The target is a DUF2384 domain-containing protein from Deinococcus.

Target sequence: MNAHAHSQQPQAPRADLARILETEDYSLENIEAVALSLGGRQGADHFLNKRFPELGGRTPEEAVNDGDGEGVMYFLLRF

Starting nanobody, numbered sequentially along the chain: QVQLQESGGGLVQPGGSLRLSCAASGTLSDLLALGWYRQAPGKERELVASILASGLTEYAESVEGRFTISRDNVKNTLYLQMNSLKPEDTAMYYCRDILRNSWGQGTQVTVSS

Predicted complex (target, then binder):
């Protein structure tokens, strides 16, 4: 994992995943962003559409909509 | 709650190296996202490097290739290996449990001739 070129813009740092986690905003949008960072589009789609016993048989989206977004994020990070 | 304590800071010449340690107390295997941050005089605290339980790491562009974050789950310790140090790396360095927003007390790194 490397930065290939010096950024010419006064931009946000390259540690995008940590910055998402710093928000403590466990919305589906942020959960998807973290999932993308861990496993790309295919990994994120697989995670988001699968039912997990750890989520009470729900998909991550269903669990987030039920207000359990924190639990979904923690579960995702343990993969 | 996990308590964090940094060590390993000091005075070093440009081009030198230091290894920072962050000892975690309490339960350890549940530290899902850890990071090193730094704050230079007159500047905002900034992320330097982070590491997830999966082992995935991320680095600020300014330190990529020079710093290495790692963790030892047996010793409950987070490390930051800092090589090729520059005066602009001078700062107070903090470890953080990112998800619980828990910070250590900091360790000073001063890079000066």
């Amino acid at each position: 994992m490397n930065a290939h070129a010096h950024s010419q813009q006064p931009q946000a740092p390259r540690a995008d995943l940590a910055r998402i986690l710093e928000t403590e905003d466990y919305s589906l949008e942020n959960i998807e962003a973290v999932a993308l960072s861990l496993g790309g589009r295919q990994g994120a789609d697989h995670f988001l559409n699968k039912r997990f016993p750890e989520l009470g048989g729900r998909t991550p989206e269903e669990a987030v909509n039920d207000g359990d977004g924190e639990g979904v994020m923690y579960f995702l990070l343990r993969f | 709650q996990v308590q964090l304590q940094e060590s390993g800071g000091g005075l070093v010449q440009p081009g030198g190296s230091l290894r920072l340690s962050c000892a975690a107390s309490g339960t350890l295997s549940d530290l899902l996202a850890l990071g090193w941050y730094r704050q230079a005089p007159g500047k905002e605290r900034e992320l330097v490097a982070s590491i997830l339980a999966s082992g995935l790491t991320e680095y600020a562009e300014s330190v990529e290739g020079r710093f290495t974050i790692s963790r030892d789950n047996v010793k409950n310790t987070l490390y930051l290996q800092m090589n090729s140090l520059k005066p602009e790396d001078t700062a107070m360095y903090y470890c953080r449990d990112i998800l619980r927003n828990s910070w250590g007390q900091g360790t000073q790194v001063t890079v000066s001739s």

All structures and outcomes here are computed rather than measured, with each effect inferred by comparing predicted interfaces.

## Step 1: D30Q/I98E

The binder's Asp30, in CDR1, grazes target Arg78, while Ile98, in CDR3, rests against target Leu21 and Glu22. Together, D30Q/I98E is predicted to weaken binding sharply. The variant cannot be placed reliably on the target. Glu98 would bring a negative charge beside Glu22 and a greasy leucine, a plausible cause, although the swaps are not separated.

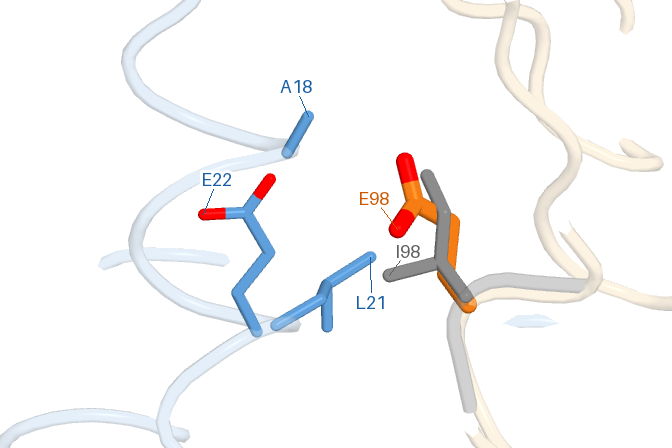
I98E, laid onto the earlier pose near Ala18, Leu21 and Glu22, with the old side chain gray, the new one orange and target residues blue. In every panel, a dashed line is a polar contact in that particular model; the text goes by what most predictions agree on, which may be fewer bonds.

## Step 2: S29R/L32K

Both swaps fall in CDR1, where Ser29 brushes target Arg78 and Leu32 lies against target Tyr74, Leu77 and Arg78. Computed binding goes down steeply. No dependable arrangement emerges, perhaps because the added positive charges repel Arg78, or because lysine suits a largely nonpolar patch poorly.

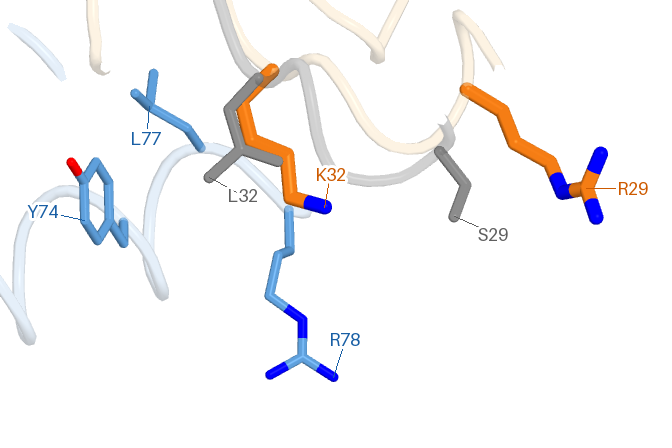
L32K and S29R with target Tyr74, Leu77 and Arg78.

## Step 3: I98T

This swap changes only Ile98, the neighbor of target Leu21 and Glu22. It is expected to hurt badly, and leaves the binding mode uncertain. Threonine keeps the branched shape but is smaller and more polar, which suggests that nonpolar coverage of Leu21 matters.

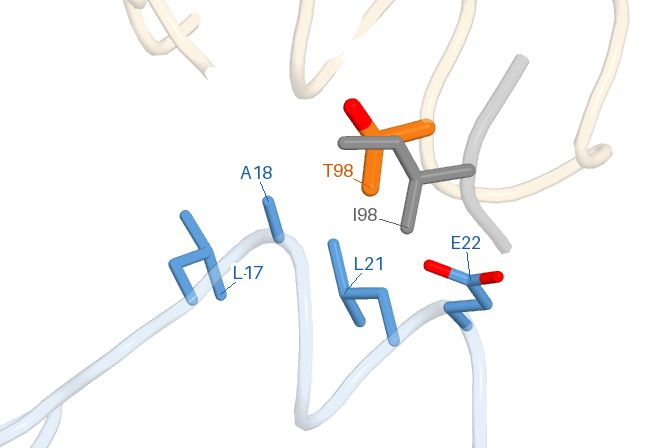
I98T with target Leu17, Ala18, Leu21 and Glu22.

## Step 4: L99N

Leu99, in CDR3, touches target Leu21 and Tyr74. With asparagine there, the nanobody is expected to be a much weaker binder, and its placement becomes doubtful. The amide is close to leucine in size, so its polarity is the likelier problem on this hydrophobic surface.

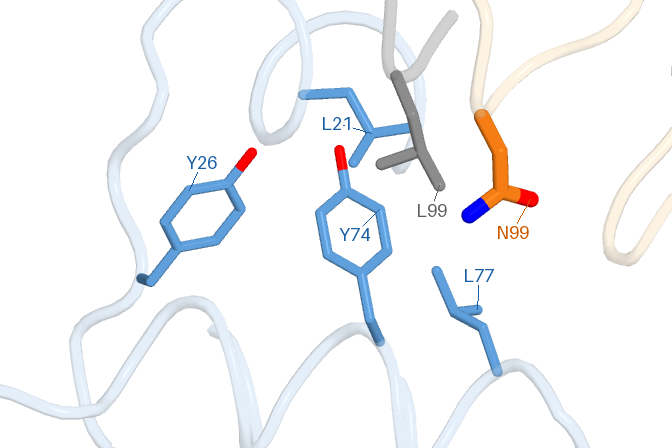
L99N with target Leu21, Tyr26, Tyr74 and Leu77.

## Step 5: Y59I

Tyr59, in CDR2, makes only glancing contact with target Arg14 and Ala15. Computed binding is essentially unchanged by Y59I, and the swap is not kept. Isoleucine still skims Arg14, so the ring appears to contribute little at this edge of the interface.

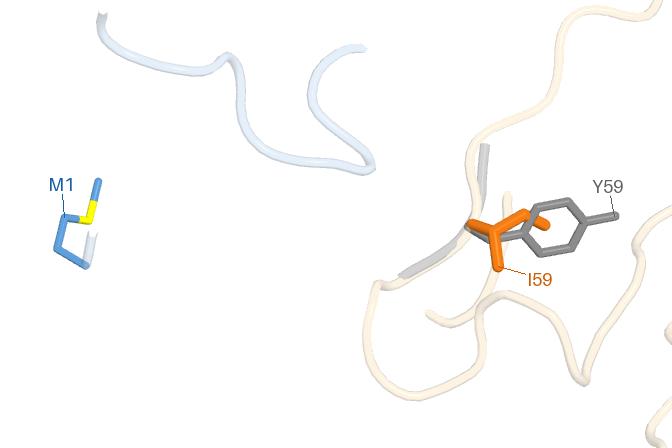
Y59I with target Met1.

## Step 6: L32W

Tryptophan replaces Leu32 against target Tyr74, Leu77 and Arg78. The swap is predicted to weaken binding greatly, with no trustworthy complex to inspect. Tryptophan is also hydrophobic, so the likely difficulty is fitting its broad, rigid rings against the target helix.

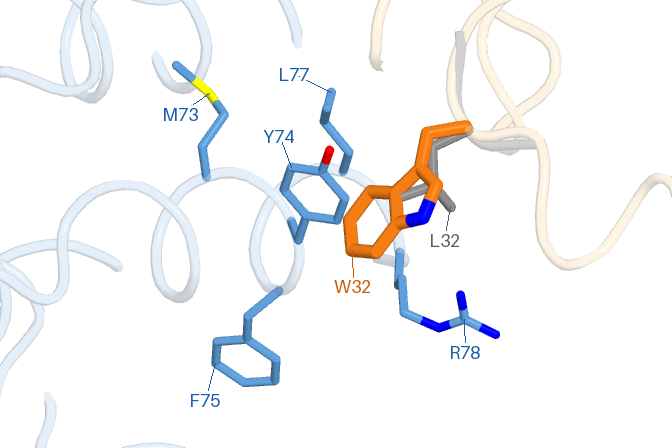
L32W, laid onto the earlier pose near target Met73, Tyr74, Phe75, Leu77 and Arg78.

## Step 7: S29Y/L32F

Aromatic rings replace Ser29, at the fringe of target Arg78, and Leu32, on the Tyr74, Leu77 and Arg78 patch. The pair is expected to hurt severely. The model settles on no clear docking. Crowding at position 32 would agree with step 6, but Tyr29 may share the blame.

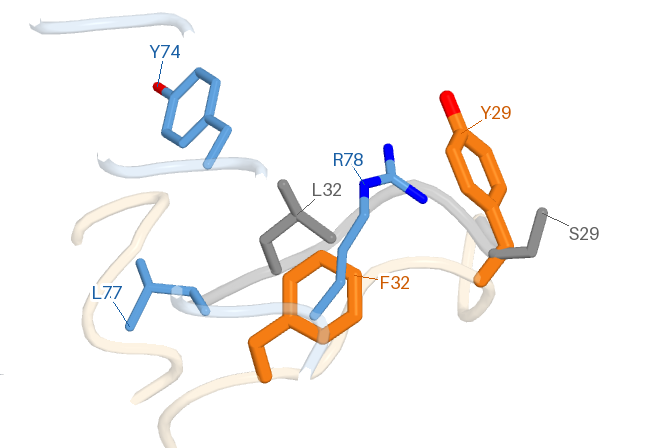
L32F and S29Y with target Tyr74, Leu77 and Arg78.

## Step 8: E58R

Glu58, in CDR2, leans on target Ala15 and Leu17 and hydrogen-bonds to the backbone of Leu17 and Ala18. With arginine, computed binding drops a long way, and the pose is unreliable. Backbone NH groups at the start of a helix welcome an acceptor such as carboxylate, and arginine, a donor, probably cannot take over that role.

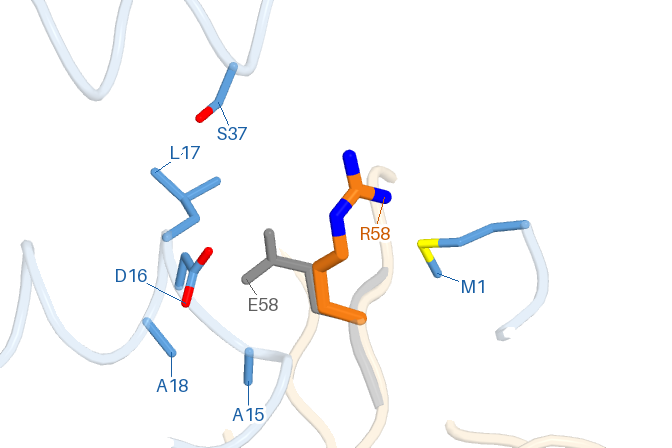
E58R, laid onto the earlier pose near target Ala15, Asp16, Leu17 and Ala18.

## Step 9: E58W

Tryptophan takes the place of Glu58, the partner of the target's Leu17 and Ala18 backbone. This variant is expected to be a far weaker binder. It finds no convincing position, suggesting that extra surface cannot substitute for the carboxylate's hydrogen bonds.

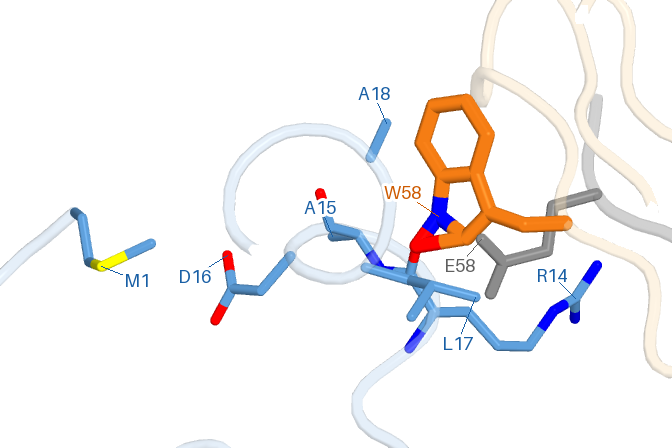
E58W with target Arg14, Ala15, Asp16, Leu17 and Ala18.

## Step 10: T57L

Thr57, in CDR2, has no persistent contact with the target. T57L is predicted to weaken binding markedly, leaving the complex ill defined. The contacts do not explain this, though an indirect effect on the binder's neighboring Leu56 and Glu58 is conceivable.

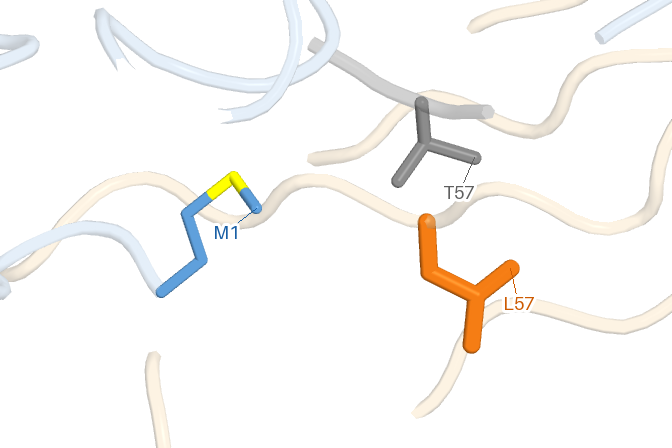
T57L with target Met1.

## Step 11: E58L

Leucine replaces Glu58 beside target Ala15, Leu17 and Ala18. Computed binding falls heavily, and no credible pose results. Leucine is near glutamate in size but cannot hydrogen-bond, so lost backbone bonding explains all three swaps here better than bulk does.

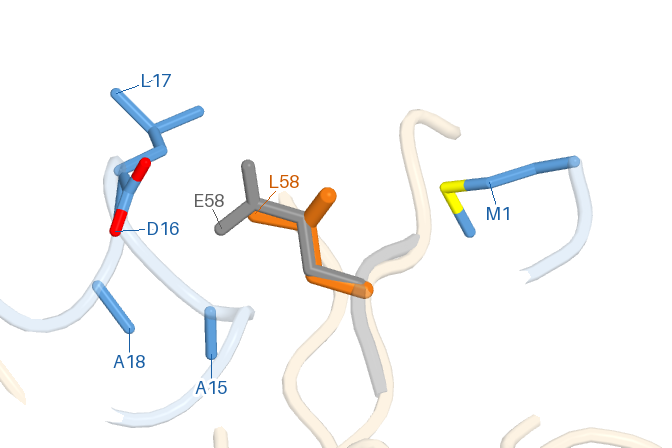
E58L, laid onto the earlier pose near target Ala15, Asp16, Leu17 and Ala18.

## Step 12: L99W

Tryptophan replaces Leu99, which spans target Leu21 and Tyr74. The swap is predicted to strengthen binding, and this design becomes the running best. Trp99 keeps those contacts and also reaches target Tyr26, Glu70, Met73 and Leu77. It seems to fill a roomy, mostly hydrophobic hollow that leucine only partly occupies and asparagine suits poorly.

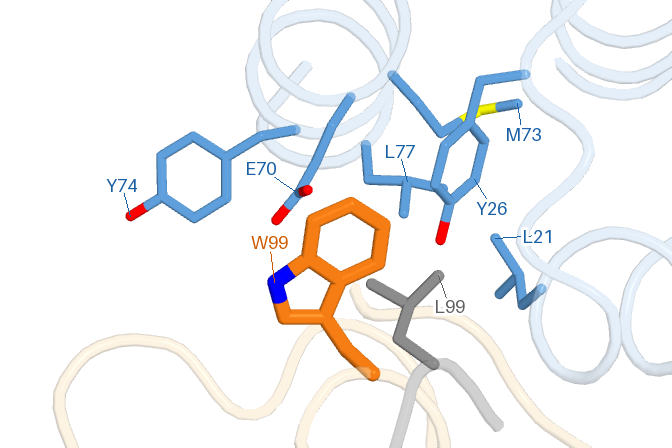
L99W with target Leu21, Tyr26, Glu70, Met73, Tyr74 and Leu77.

## Step 13: S50L/Y59I

In CDR2 of the running best, Ser50 just reaches target Ala18 and Tyr59 just reaches target Arg14. Computed binding goes up, and both swaps are carried forward with Trp99. Leu50 settles against target Leu17 and Ala18, while Ile59 makes no lasting contact and framework Leu47 loses touch with target Ala15. Because Y59I alone was neutral, the new hydrophobic packing of Leu50 is the likelier source, although S50L is never tested alone.

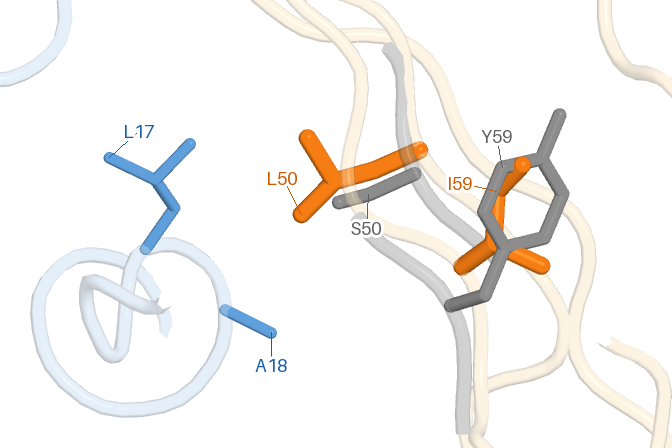
S50L and Y59I with target Leu17 and Ala18.

## Step 14: L32Y

Tyrosine replaces Leu32 on target Tyr74, Leu77 and Arg78. The swap is expected to hurt greatly and is dropped. Tyr32 retains only Arg78. The binder's Asp30 also loses the hydrogen bond to Tyr74 and salt bridge with Arg78 that it makes in the running best, and Leu56 parts from target Leu17. The ring apparently shifts the interface, consistent with a site shaped for leucine.

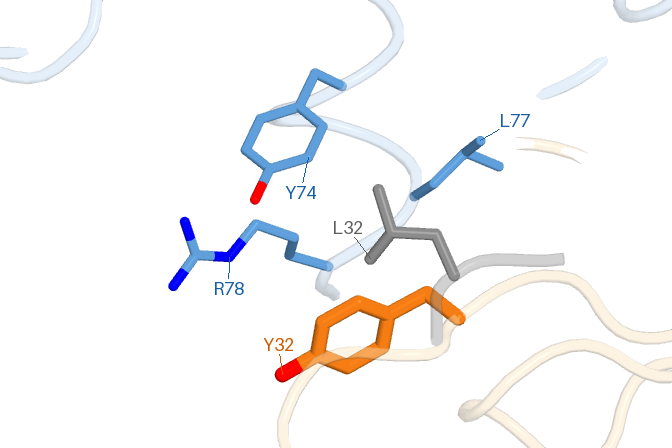
L32Y with target Tyr74, Leu77 and Arg78.

## Step 15: E58H/W99N

Glu58 bonds to the target's Leu17 and Ala18 backbone, despite the like charge of nearby target Asp16, and Trp99 fills the hollow around target Leu21 and Tyr74. Swapping both is predicted to weaken binding drastically. The docking is unresolved. Either swap could suffice, given steps 4, 8, 9 and 11, and any relief of repulsion from Asp16 evidently does not compensate.

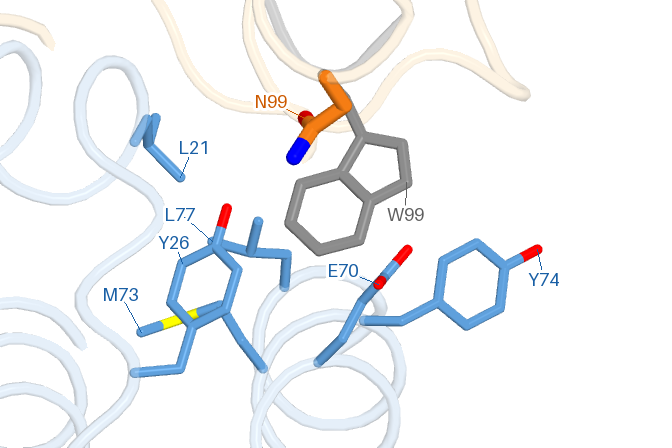
W99N, laid onto the earlier pose near target Leu21, Tyr26, Glu70, Met73, Tyr74 and Leu77.

## Step 16: L56I/W99L

Leu56, in CDR2, meets target Leu17, Ser37 and Leu38, while Trp99 occupies its hollow beside Leu21 and Tyr74. The double variant is expected to be a weaker binder, so the running best stands. Ile56 holds only Leu38, Leu99 holds only Leu21 and Tyr74, and the binder's Asp30 loses its bond to Tyr74. Undoing step 12 probably accounts for some of the loss, and the share of L56I is unknown.

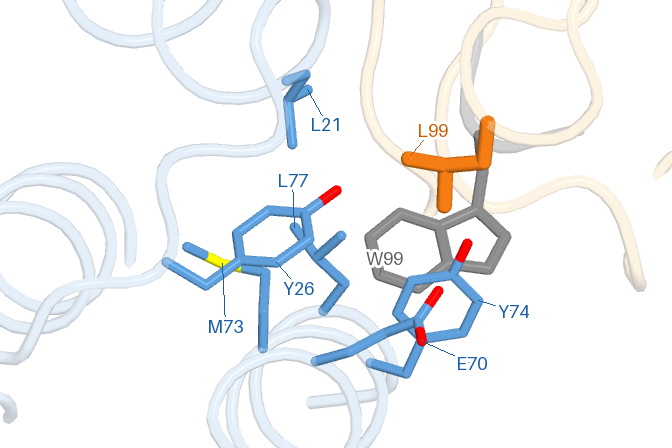
W99L with target Leu21, Tyr26, Glu70, Met73, Tyr74 and Leu77.

## Step 17: A53R

Ala53, in CDR2, lightly touches target Leu77. A53R is expected to help, and it joins the running best. Arg53 lies along target Arg78 and hydrogen-bonds to its backbone. Carbonyls at the end of a helix suit a positively charged donor, and this gain seems to outweigh both the nearby like charge and the loss of the binder's Asp30 links to Tyr74 and Arg78.

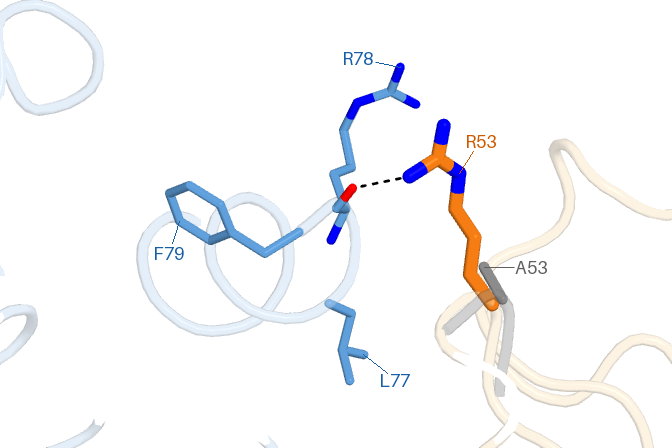
A53R with target Leu77, Arg78 and Phe79.

## The overall best design

The best design carries S50L/A53R/Y59I/L99W. It is predicted to bind far more strongly than the starting nanobody, through a confidently modelled interface.

Its sequence: QVQLQESGGGLVQPGGSLRLSCAASGTLSDLLALGWYRQAPGKERELVALILRSGLTEIAESVEGRFTISRDNVKNTLYLQMNSLKPEDTAMYYCRDIWRNSWGQGTQVTVSS

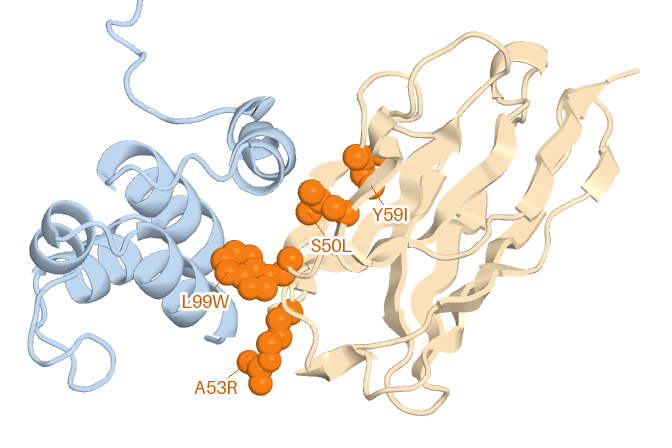
The final complex, with the target pale blue, the binder pale orange and the side chains that differ from the start as orange spheres.

## What the target wants

The predictions favor hydrophobic side chains sized to each site. Binder position 99 does best with tryptophan, in the hollow lined by target Leu21, Tyr26, Met73, Tyr74 and Leu77. Position 32 prefers leucine against target Tyr74, Leu77 and Arg78, and position 98 prefers isoleucine over target Leu21. Leucines at 50, 52 and 56 cover target Leu17, although their separate contributions are untested.

Polar anchors flank this core. The favored residues are glutamate at 58, bonding to the target backbone around Ala18, and arginine at 53, bonding to that of Arg78. The binder's Tyr37 and Arg96 engage target Glu22 through a hydrogen bond and a salt bridge, but neither was varied. Position 59 accepts either tyrosine or isoleucine.

The predictions argue against polar residues at 98 and 99, aromatic rings or lysine at 32, loss of the carboxylate at 58 and, for reasons the contacts leave unclear, leucine at 57.